# Sequence changes in a nanobody against a Fulvivirga rhodanese-like protein

The target was a rhodanese-like domain-containing protein from Fulvivirga.

Target sequence: MNSREFVELYNSTPFAILLDVRTEKEFKLEALKGALNIPSTQLDELKKLDKSKSYFIHCRMGGRSAMVSMIMAQEGFSHIYNLNEEFSKLQAQSIDGDLRARKAS

Starting nanobody, numbered sequentially rather than by an antibody scheme: QVQLQESGGGLVQAGGSLRLSCAASGSISSDYDSTWYRQAPGKQREWVATMLSNRSTYYASSVEGRFTLSRDNAKNTVYLQMNSLKPEDTAVYYCNLDDDDDGYWGQGTQVTVSS

This is the structural model for those sequences.
């Protein structure tokens, strides 16, 4: 999904988890408010997450998050939503890094 | 610029083995993840196995213990060794290389496992 669709669904989903699968270094430099960072290189940790929850997954350009999304869905995660756009376009949907600050239209 | 070619597919009897190759042309760094996917007719593409840039390997539960990834850096080639093949392993197998900036796909190689 694109960044607009991603944010609209994220803000309408109760208890949605924003999952940033970029490296720890990338996350420390710049991150969205409330995001959980589990790098795509830690697939064992990703598989341990609660499979019943809703995950909104992004990386820098969409490649890593697409791989992680497919793996998690195949491993029995029920609610997986992947950003198929670059991080900068997701950030543009935020106010000061906060996707929740954007009012529903 | 990287270009990928999968090879090593074919027809094999159940219980047999195949080794798939994913050969990359051009410069390859150690910064990419290599992933095999497969797609059977009428089904969604499924993840099979991944070797991450740090060389950690992960397998789908349906293939774990039967399939093995390896990498030959001198040949710029990633291998998927498939043992104890089953009819349900029948699919087109795709290699993907992905780094932080770019993703590369091959055109796929057919694997057919007869009973």
């Amino acid at each position: 999904m694109n960044s607009r669709e991603f944010v609209e669904l994220y803000n309408s989903t109760p208890f949605a988890i924003l999952l940033d699968v970029r490296t720890e270094k990338e996350f420390k430099l710049e991150a969205l408010k409330g995001a959980l960072n589990i790098p795509s290189t830690q697939l064992d940790e990703l598989k341990k997450l609660d499979k019943s929850k809703s995950y909104f997954i992004h990386c820098r350009m969409g490649g890593r998050s697409a791989m992680v999304s497919m793996i998690m869905a195949q491993e029995g995660f029920s609610h997986i939503y992947n950003l198929n756009e670059e991080f900068s376009k997701l950030q543009a949907q935020s106010i000061d890094g906060d996707l929740r600050a954007r009012k529903a239209s | 610029q990287v270009q990928l070619q999968e090879s090593g597919g074919g027809l094999v009897q159940a219980g047999g083995s195949l080794r798939l190759s994913c050969a990359a042309s051009g410069s390859i760094s150690s910064d990419y993840d290599s992933t095999w996917y497969r797609q059977a007719p009428g089904k969604q593409r499924e993840w099979v196995a991944t070797m991450l840039s740090n060389r950690s390997t992960y397998y789908a539960s349906s293939v774990e213990g039967r399939f093995t990834l390896s990498r030959d850096n001198a040949k710029n080639t990633v291998y998927l060794q498939m043992n104890s093949l089953k009819p349900e392993d029948t699919a087109v197998y795709y290699c993907n290389l992905d780094d932080d900036d770019d993703g590369y796909w091959g055109q796929g190689t057919q694997v057919t496992v007869s009973s």

All structures, and the effect of every change on binding, were computed predictions rather than measurements.

(1) D98L greatly improved predicted binding. Asp98, in the binder's CDR3, had only grazed target Arg64, whereas leucine settled against target Gly63, Arg64 and Met67. A nonpolar side chain probably suited this helical patch, where glycine leaves room and arginine and methionine offer long, partly greasy chains. The binder also shifted, and its Asp100 gained a salt bridge to target Arg60, its Asp101 a hydrogen bond to that residue's backbone, and its Trp47 a contact with target Gln74. This variant became the working design.

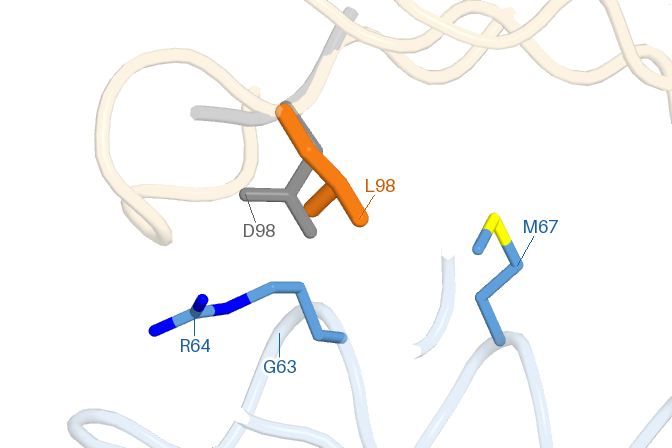
D98L beside target Gly63, Arg64 and Met67, with the old side chain in gray, the new one in orange and target residues in blue. Here and below, any dashes link polar atoms that lie close in one sampled model; the description keeps to bonds found in a majority of the models.

(2) L98E appeared to leave predicted affinity far lower. Leucine had rested against target Gly63, Arg64 and Met67, but with glutamate the binder could not be placed reliably, so there were no new contacts to read. Returning a carboxylate to a site that rewarded nonpolar packing was a plausible cause. Leu98 stayed.

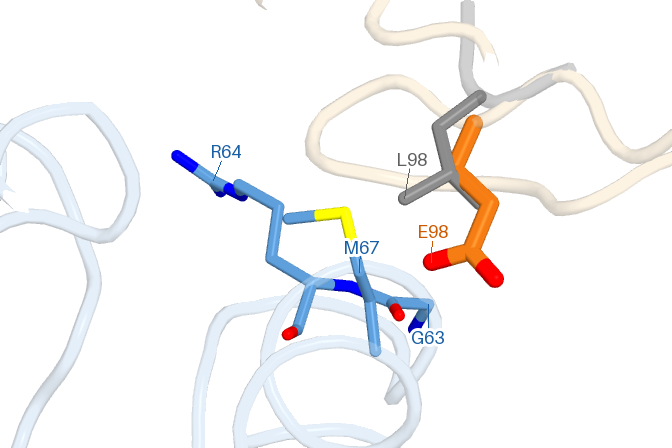
L98E laid onto the earlier design's pose, with target Gly63, Arg64 and Met67.

(3) The L98P variant was set against the working design, and its computed binding was far inferior. Proline reached target Arg64 but no longer Gly63 or Met67. The binder moved, bringing its Thr50 onto target Met67 while parting its Tyr58 from target Asp44 and its Asp100 from target Arg60. The short, rigid ring may have both covered less surface and bent CDR3. The change was dropped.

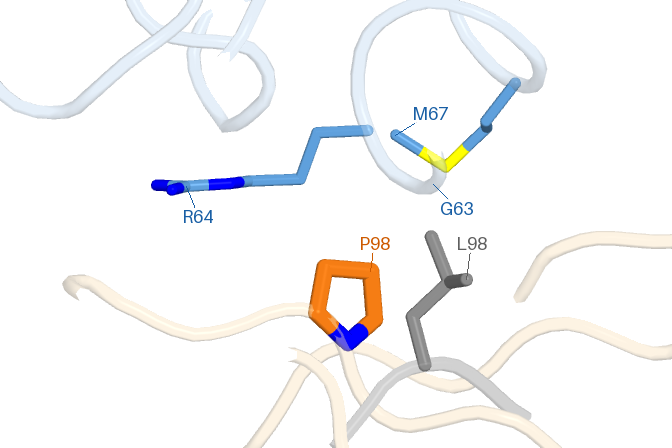
L98P with target Gly63, Arg64 and Met67.

(4) Relative to the working design, D101L sharply weakened the modelled association. In CDR3, Asp101 had formed a salt bridge with target Arg64 and hydrogen bonds to the target backbone at Arg60, Met61, Gly63 and Arg64. Leucine, whose side chain can do neither, had only a main-chain hydrogen bond to target Arg60, and binder Asp100 lost its salt bridge too. The carboxylate seemed to anchor this part of the loop, and it was retained.

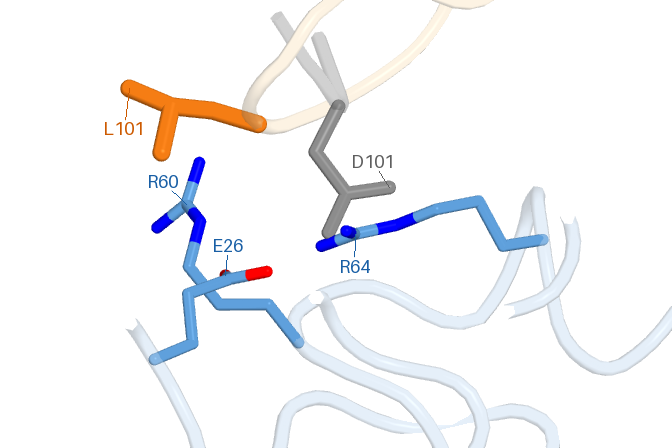
D101L with target Glu26, Arg60 and Arg64, the old binder laid onto the new pose.

(5) After S56K+D100R, the binder was expected to bind more tightly. In CDR2, Ser56 had lacked a lasting partner, while the longer, positive lysine formed a salt bridge with target Asp44. In CDR3, Arg100 gave up aspartate's links to target Arg60 and lay against target Arg64, making a backbone hydrogen bond despite their like charges. Binder Asp101 took over the salt bridge to target Arg60, though it neared target Glu26 and lost hydrogen bonds to the target backbone, and binder Leu98 slipped off target Met67. Neither change was tried alone, so the credit could not be divided. Both were carried forward.

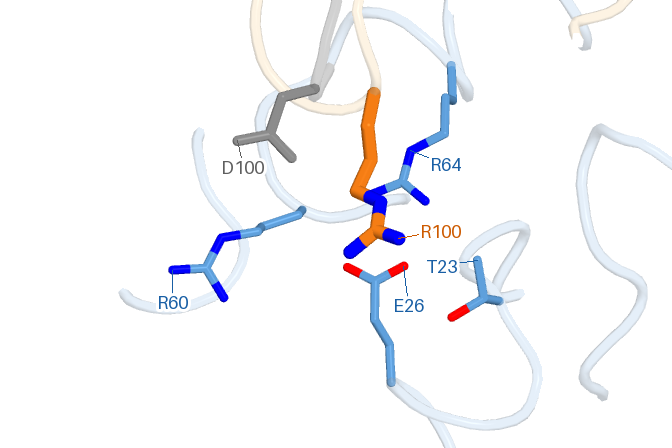
D100R with target Thr23, Glu26, Arg60 and Arg64.

(6) G103S had no appreciable effect on predicted binding. Neither glycine nor serine at this CDR3 position engaged the target consistently, which suggested that a small side chain was tolerated but had nothing to hold. The working design kept Gly103.

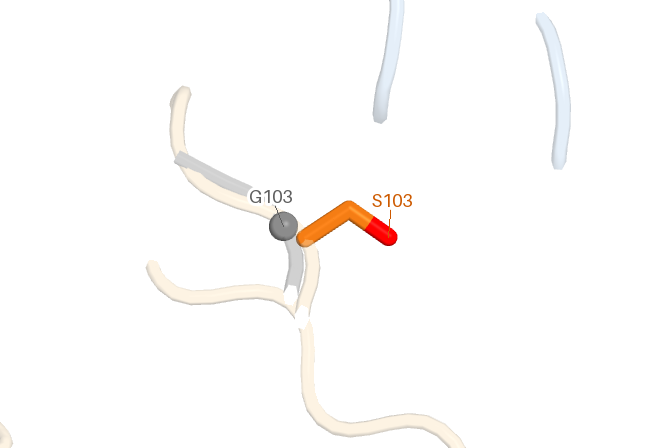
G103S, with no target residue near enough to be drawn.

(7) D33P seemed to leave computed affinity much lower. Asp33, in CDR1, had only brushed target Ser40 and Met67, and the proline variant gave no trustworthy arrangement of the complex. Such faint contacts did not explain so large a loss, although proline might have distorted the backbone. Asp33 remained.

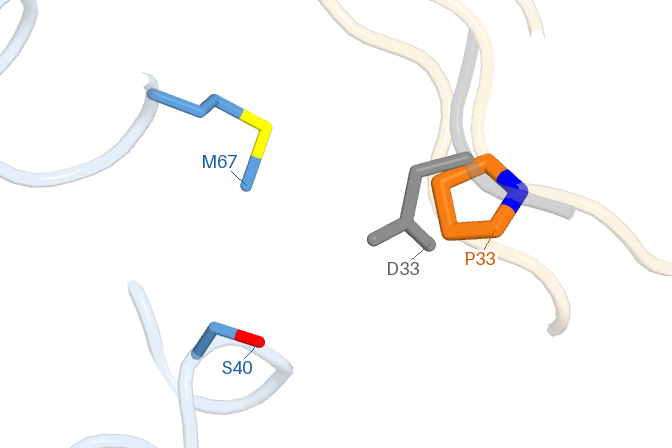
D33P laid onto the earlier design's pose, with target Ser40 and Met67.

(8) Compared with the working design, the K56S+D101L variant was far inferior in predicted binding. Serine surrendered the salt bridge to target Asp44. Leucine replaced the salt bridges to target Arg60 and Arg64 with a contact on target Glu26 and a backbone hydrogen bond to Arg60. The binder also changed position, and its Arg100 lost the hydrogen bond to target Arg64. D101L had been costly alone in an earlier design and probably contributed here, but the share of K56S was unknown. Both were discarded.

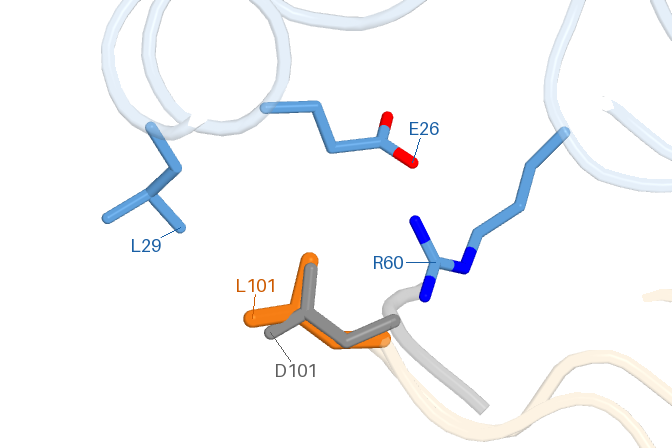
D101L with target Glu26, Leu29 and Arg60, the old binder laid onto the new pose.

(9) Relative to the working design, D101N weakened the predicted association. Aspartate had paired with target Arg60 and Arg64, while asparagine merely skimmed them, along with target Glu26 and Met61. Binder Leu98 regained target Met67, but binder Arg100 stopped leaning on target Arg64. Because asparagine keeps roughly the shape of aspartate, this result pointed to the value of the negative charge itself. Asp101 was kept.

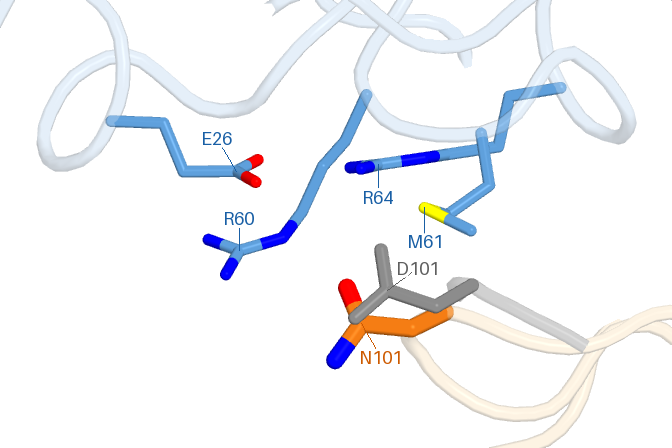
D101N with target Glu26, Arg60, Met61 and Arg64.

(10) After Y58M, the binder was predicted to bind much more loosely. Tyr58, in CDR2, had lain across target Leu43 and Asp44, and methionine held only Leu43. A flexible, nonpolar chain was presumably a poor substitute for a flat ring with a polar edge on this half greasy, half charged surface. The change was not adopted.

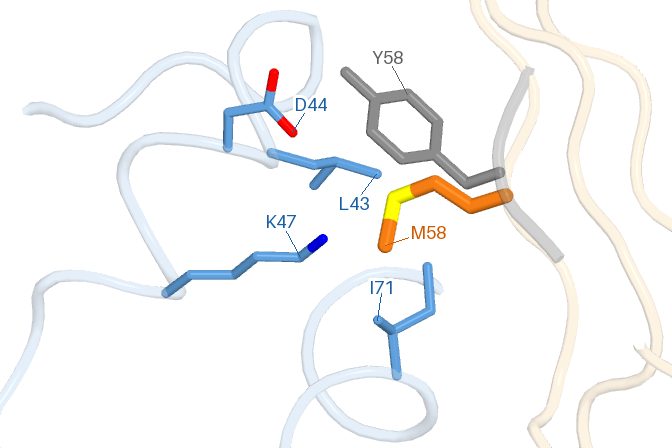
Y58M with target Leu43, Asp44, Lys47 and Ile71.

(11) Y58H improved modelled binding. Histidine preserved tyrosine's contacts with target Leu43 and Asp44 and added a hydrogen bond to target Lys47. The smaller ring apparently supplied similar packing while placing a nitrogen where it could accept a bond from the lysine. Elsewhere, binder Asp33 closed against target Met67, and binder Asn54 hydrogen-bonded to the backbone of target Thr41. His58 joined the working design.

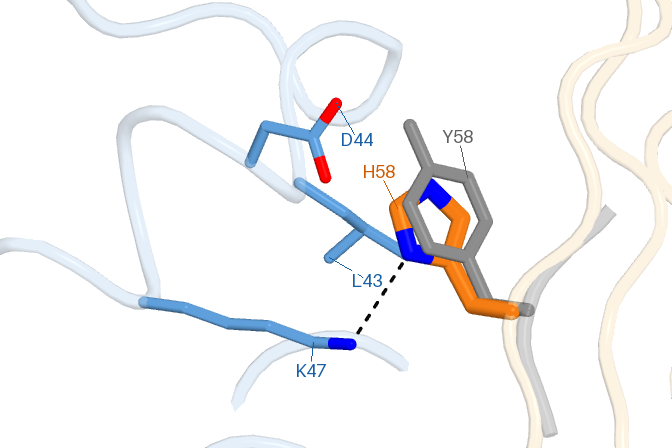
Y58H with target Leu43, Asp44 and Lys47.

(12) T35L appeared to lower the expected affinity. Thr35, in CDR1, had hardly reached target Met67, whereas leucine pressed against it, as binder Leu52 now did too. These added contacts did not account for the decline, though the bulkier side chain may have crowded its neighbors. Thr35 stayed.

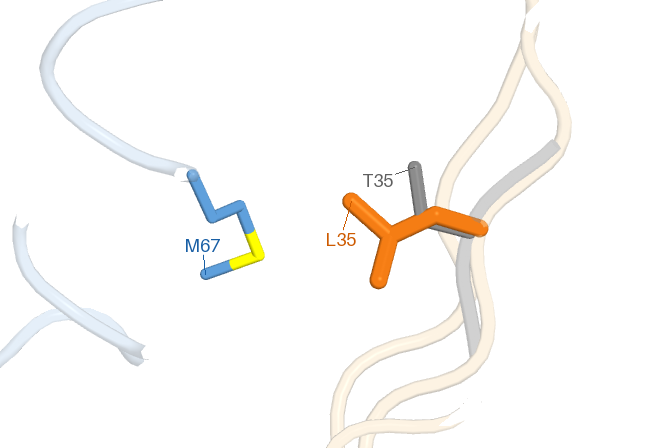
T35L with target Met67.

(13) The D33E+L52G variant proved far inferior to the working design in computed binding. In CDR1, Glu33 traded aspartate's contact with target Met67 for a hydrogen bond to target Ser40. In CDR2, glycine abandoned the surface of target Thr41 and Leu43 that leucine had covered. Binder His58 lost its bond to target Lys47 and switched from packing to hydrogen bonding at target Asp44, while binder Thr50 and Leu98 picked up target Leu43 and Met67, respectively. Removing leucine's bulk was a plausible cause, but neither change was isolated. Both were rejected.

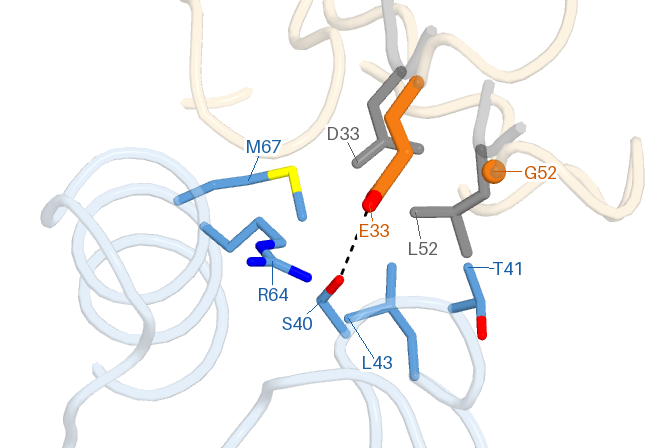
D33E+L52G with target Ser40, Thr41, Leu43, Arg64 and Met67.

(14) Against the working design, L98W greatly weakened the modelled association. Tryptophan still met target Gly63 but exchanged target Arg64 for Met61. Binder Asp33 also came off target Met67, and binder His58 off target Asp44. The indole was probably too large for the space, so nonpolar character alone was not enough. Leu98 was retained.

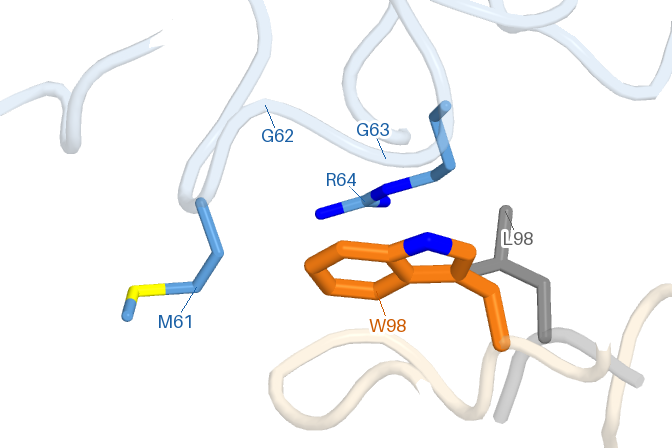
L98W with target Met61, Gly62, Gly63 and Arg64.

(15) After H58Y+D101F, the binder was expected to bind more loosely. Tyrosine still covered target Leu43 and Asp44 but lacked the hydrogen bond to target Lys47, and phenylalanine lay against target Arg60 without aspartate's salt bridges. Binder Leu98 replaced binder Asp33 on target Met67, and binder Asn54 let go of target Thr41. Each change removed polar contacts, so either could have contributed. Neither was kept.

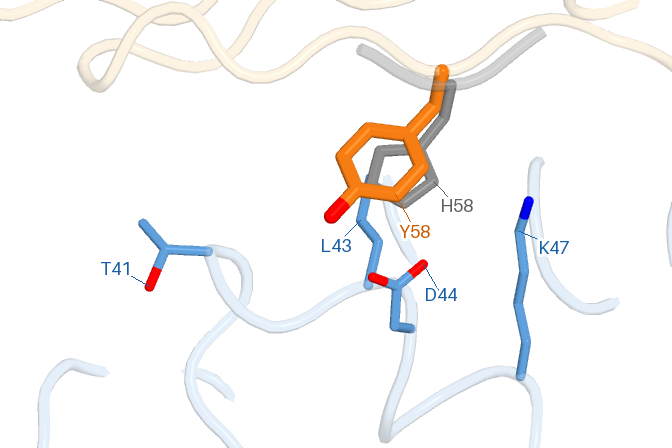
H58Y with target Thr41, Leu43, Asp44 and Lys47.

(16) D33S+D101I severely weakened predicted binding. Serine made only glancing contact with target Met67, which binder Leu98 now reached. Isoleucine scarcely met target Met61 and could not pair with target Arg60 or Arg64. The other variants at position 101 made the lost charge a likely factor, although a cost from D33S could not be excluded. The working design was unchanged.

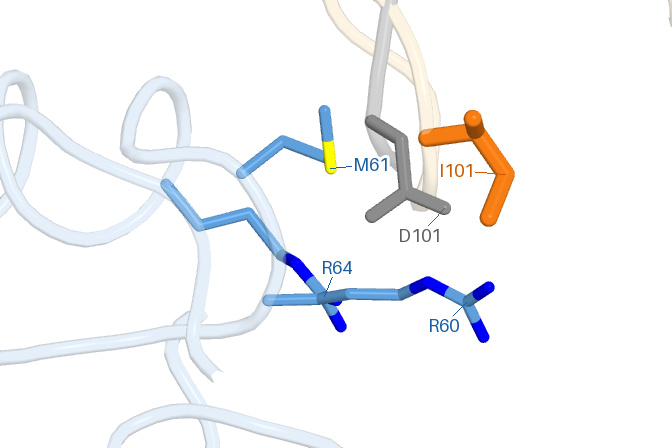
D101I with target Arg60, Met61 and Arg64.

(17) D101F alone seemed to leave modelled affinity lower. The ring rested on target Arg60, but the salt bridges and the contact with target Met61 were gone, and target Met67 again passed from binder Asp33 to Leu98. Aromatic packing apparently could not replace charge pairing, and the loss did not require the H58Y change that had accompanied it earlier. The variant was set aside.

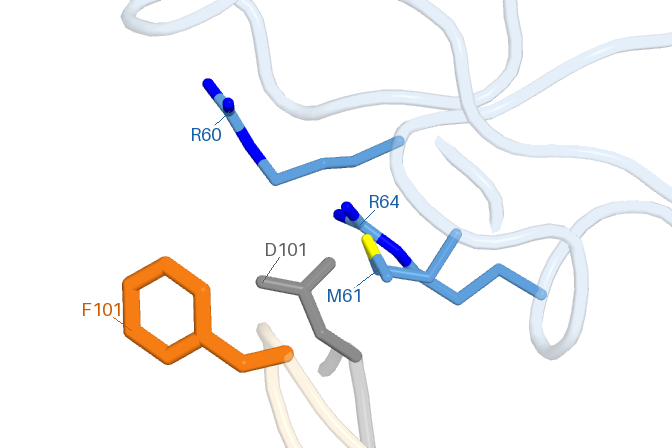
D101F with target Arg60, Met61 and Arg64.

(18) The D101S variant was weighed against the working design, and its predicted binding was inferior. Serine stayed against target Met61 but no longer engaged target Arg60 or Arg64, and binder Leu98 once more took target Met67 from binder Asp33. A small, polar side chain thus seemed insufficient without the charge. Asp101 remained.

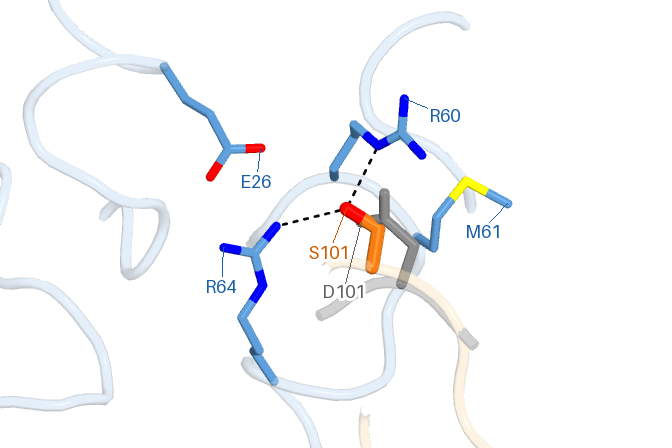
D101S with target Glu26, Arg60, Met61 and Arg64.

The best design overall was variant 11, which carried S56K+Y58H+D98L+D100R. It was predicted to bind far better than the starting nanobody, and its interface was modelled with confidence.

Final sequence: QVQLQESGGGLVQAGGSLRLSCAASGSISSDYDSTWYRQAPGKQREWVATMLSNRKTHYASSVEGRFTLSRDNAKNTVYLQMNSLKPEDTAVYYCNLLDRDDGYWGQGTQVTVSS

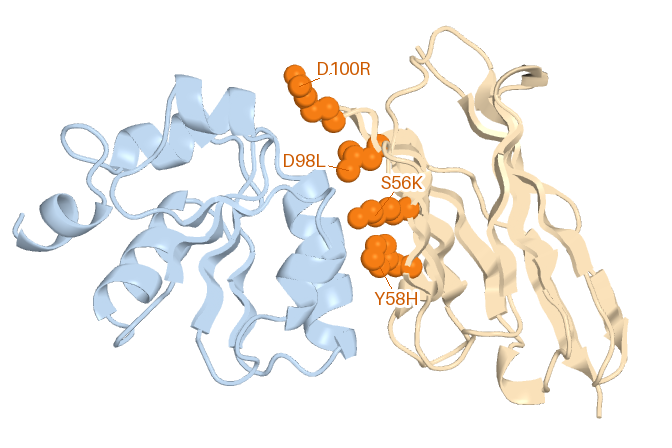
The whole final complex, with the target in pale blue, the binder in pale orange and the side chains that differ from the start as orange spheres.

Against this target, the predictions favored a medium-sized nonpolar side chain at binder position 98, with leucine fitting against target Gly63 and Arg64. At binder position 101 they favored a negative charge facing target Arg60 and Arg64, since aspartate outperformed every replacement despite the nearby target Glu26. At binder position 58 they preferred a polar ring over target Leu43 and Asp44, especially a histidine bonded to target Lys47. Binder Lys56 and Arg100 were favored as a pair, although the lysine's salt bridge was not among the final contacts.

The rest of the modelled interface came from binder Asp33 on target Met67, binder Leu52 and Asn54 around target Thr41, and the binder's framework, with Tyr37 on target Met70 and Trp47 across target Met70, Ile71 and Gln74. The needs of these positions were less thoroughly explored or untested. The predictions argued against acidic residues, proline or tryptophan at binder position 98, uncharged residues at 101, methionine at 58, proline at 33, leucine at 35, and the combination D33E+L52G.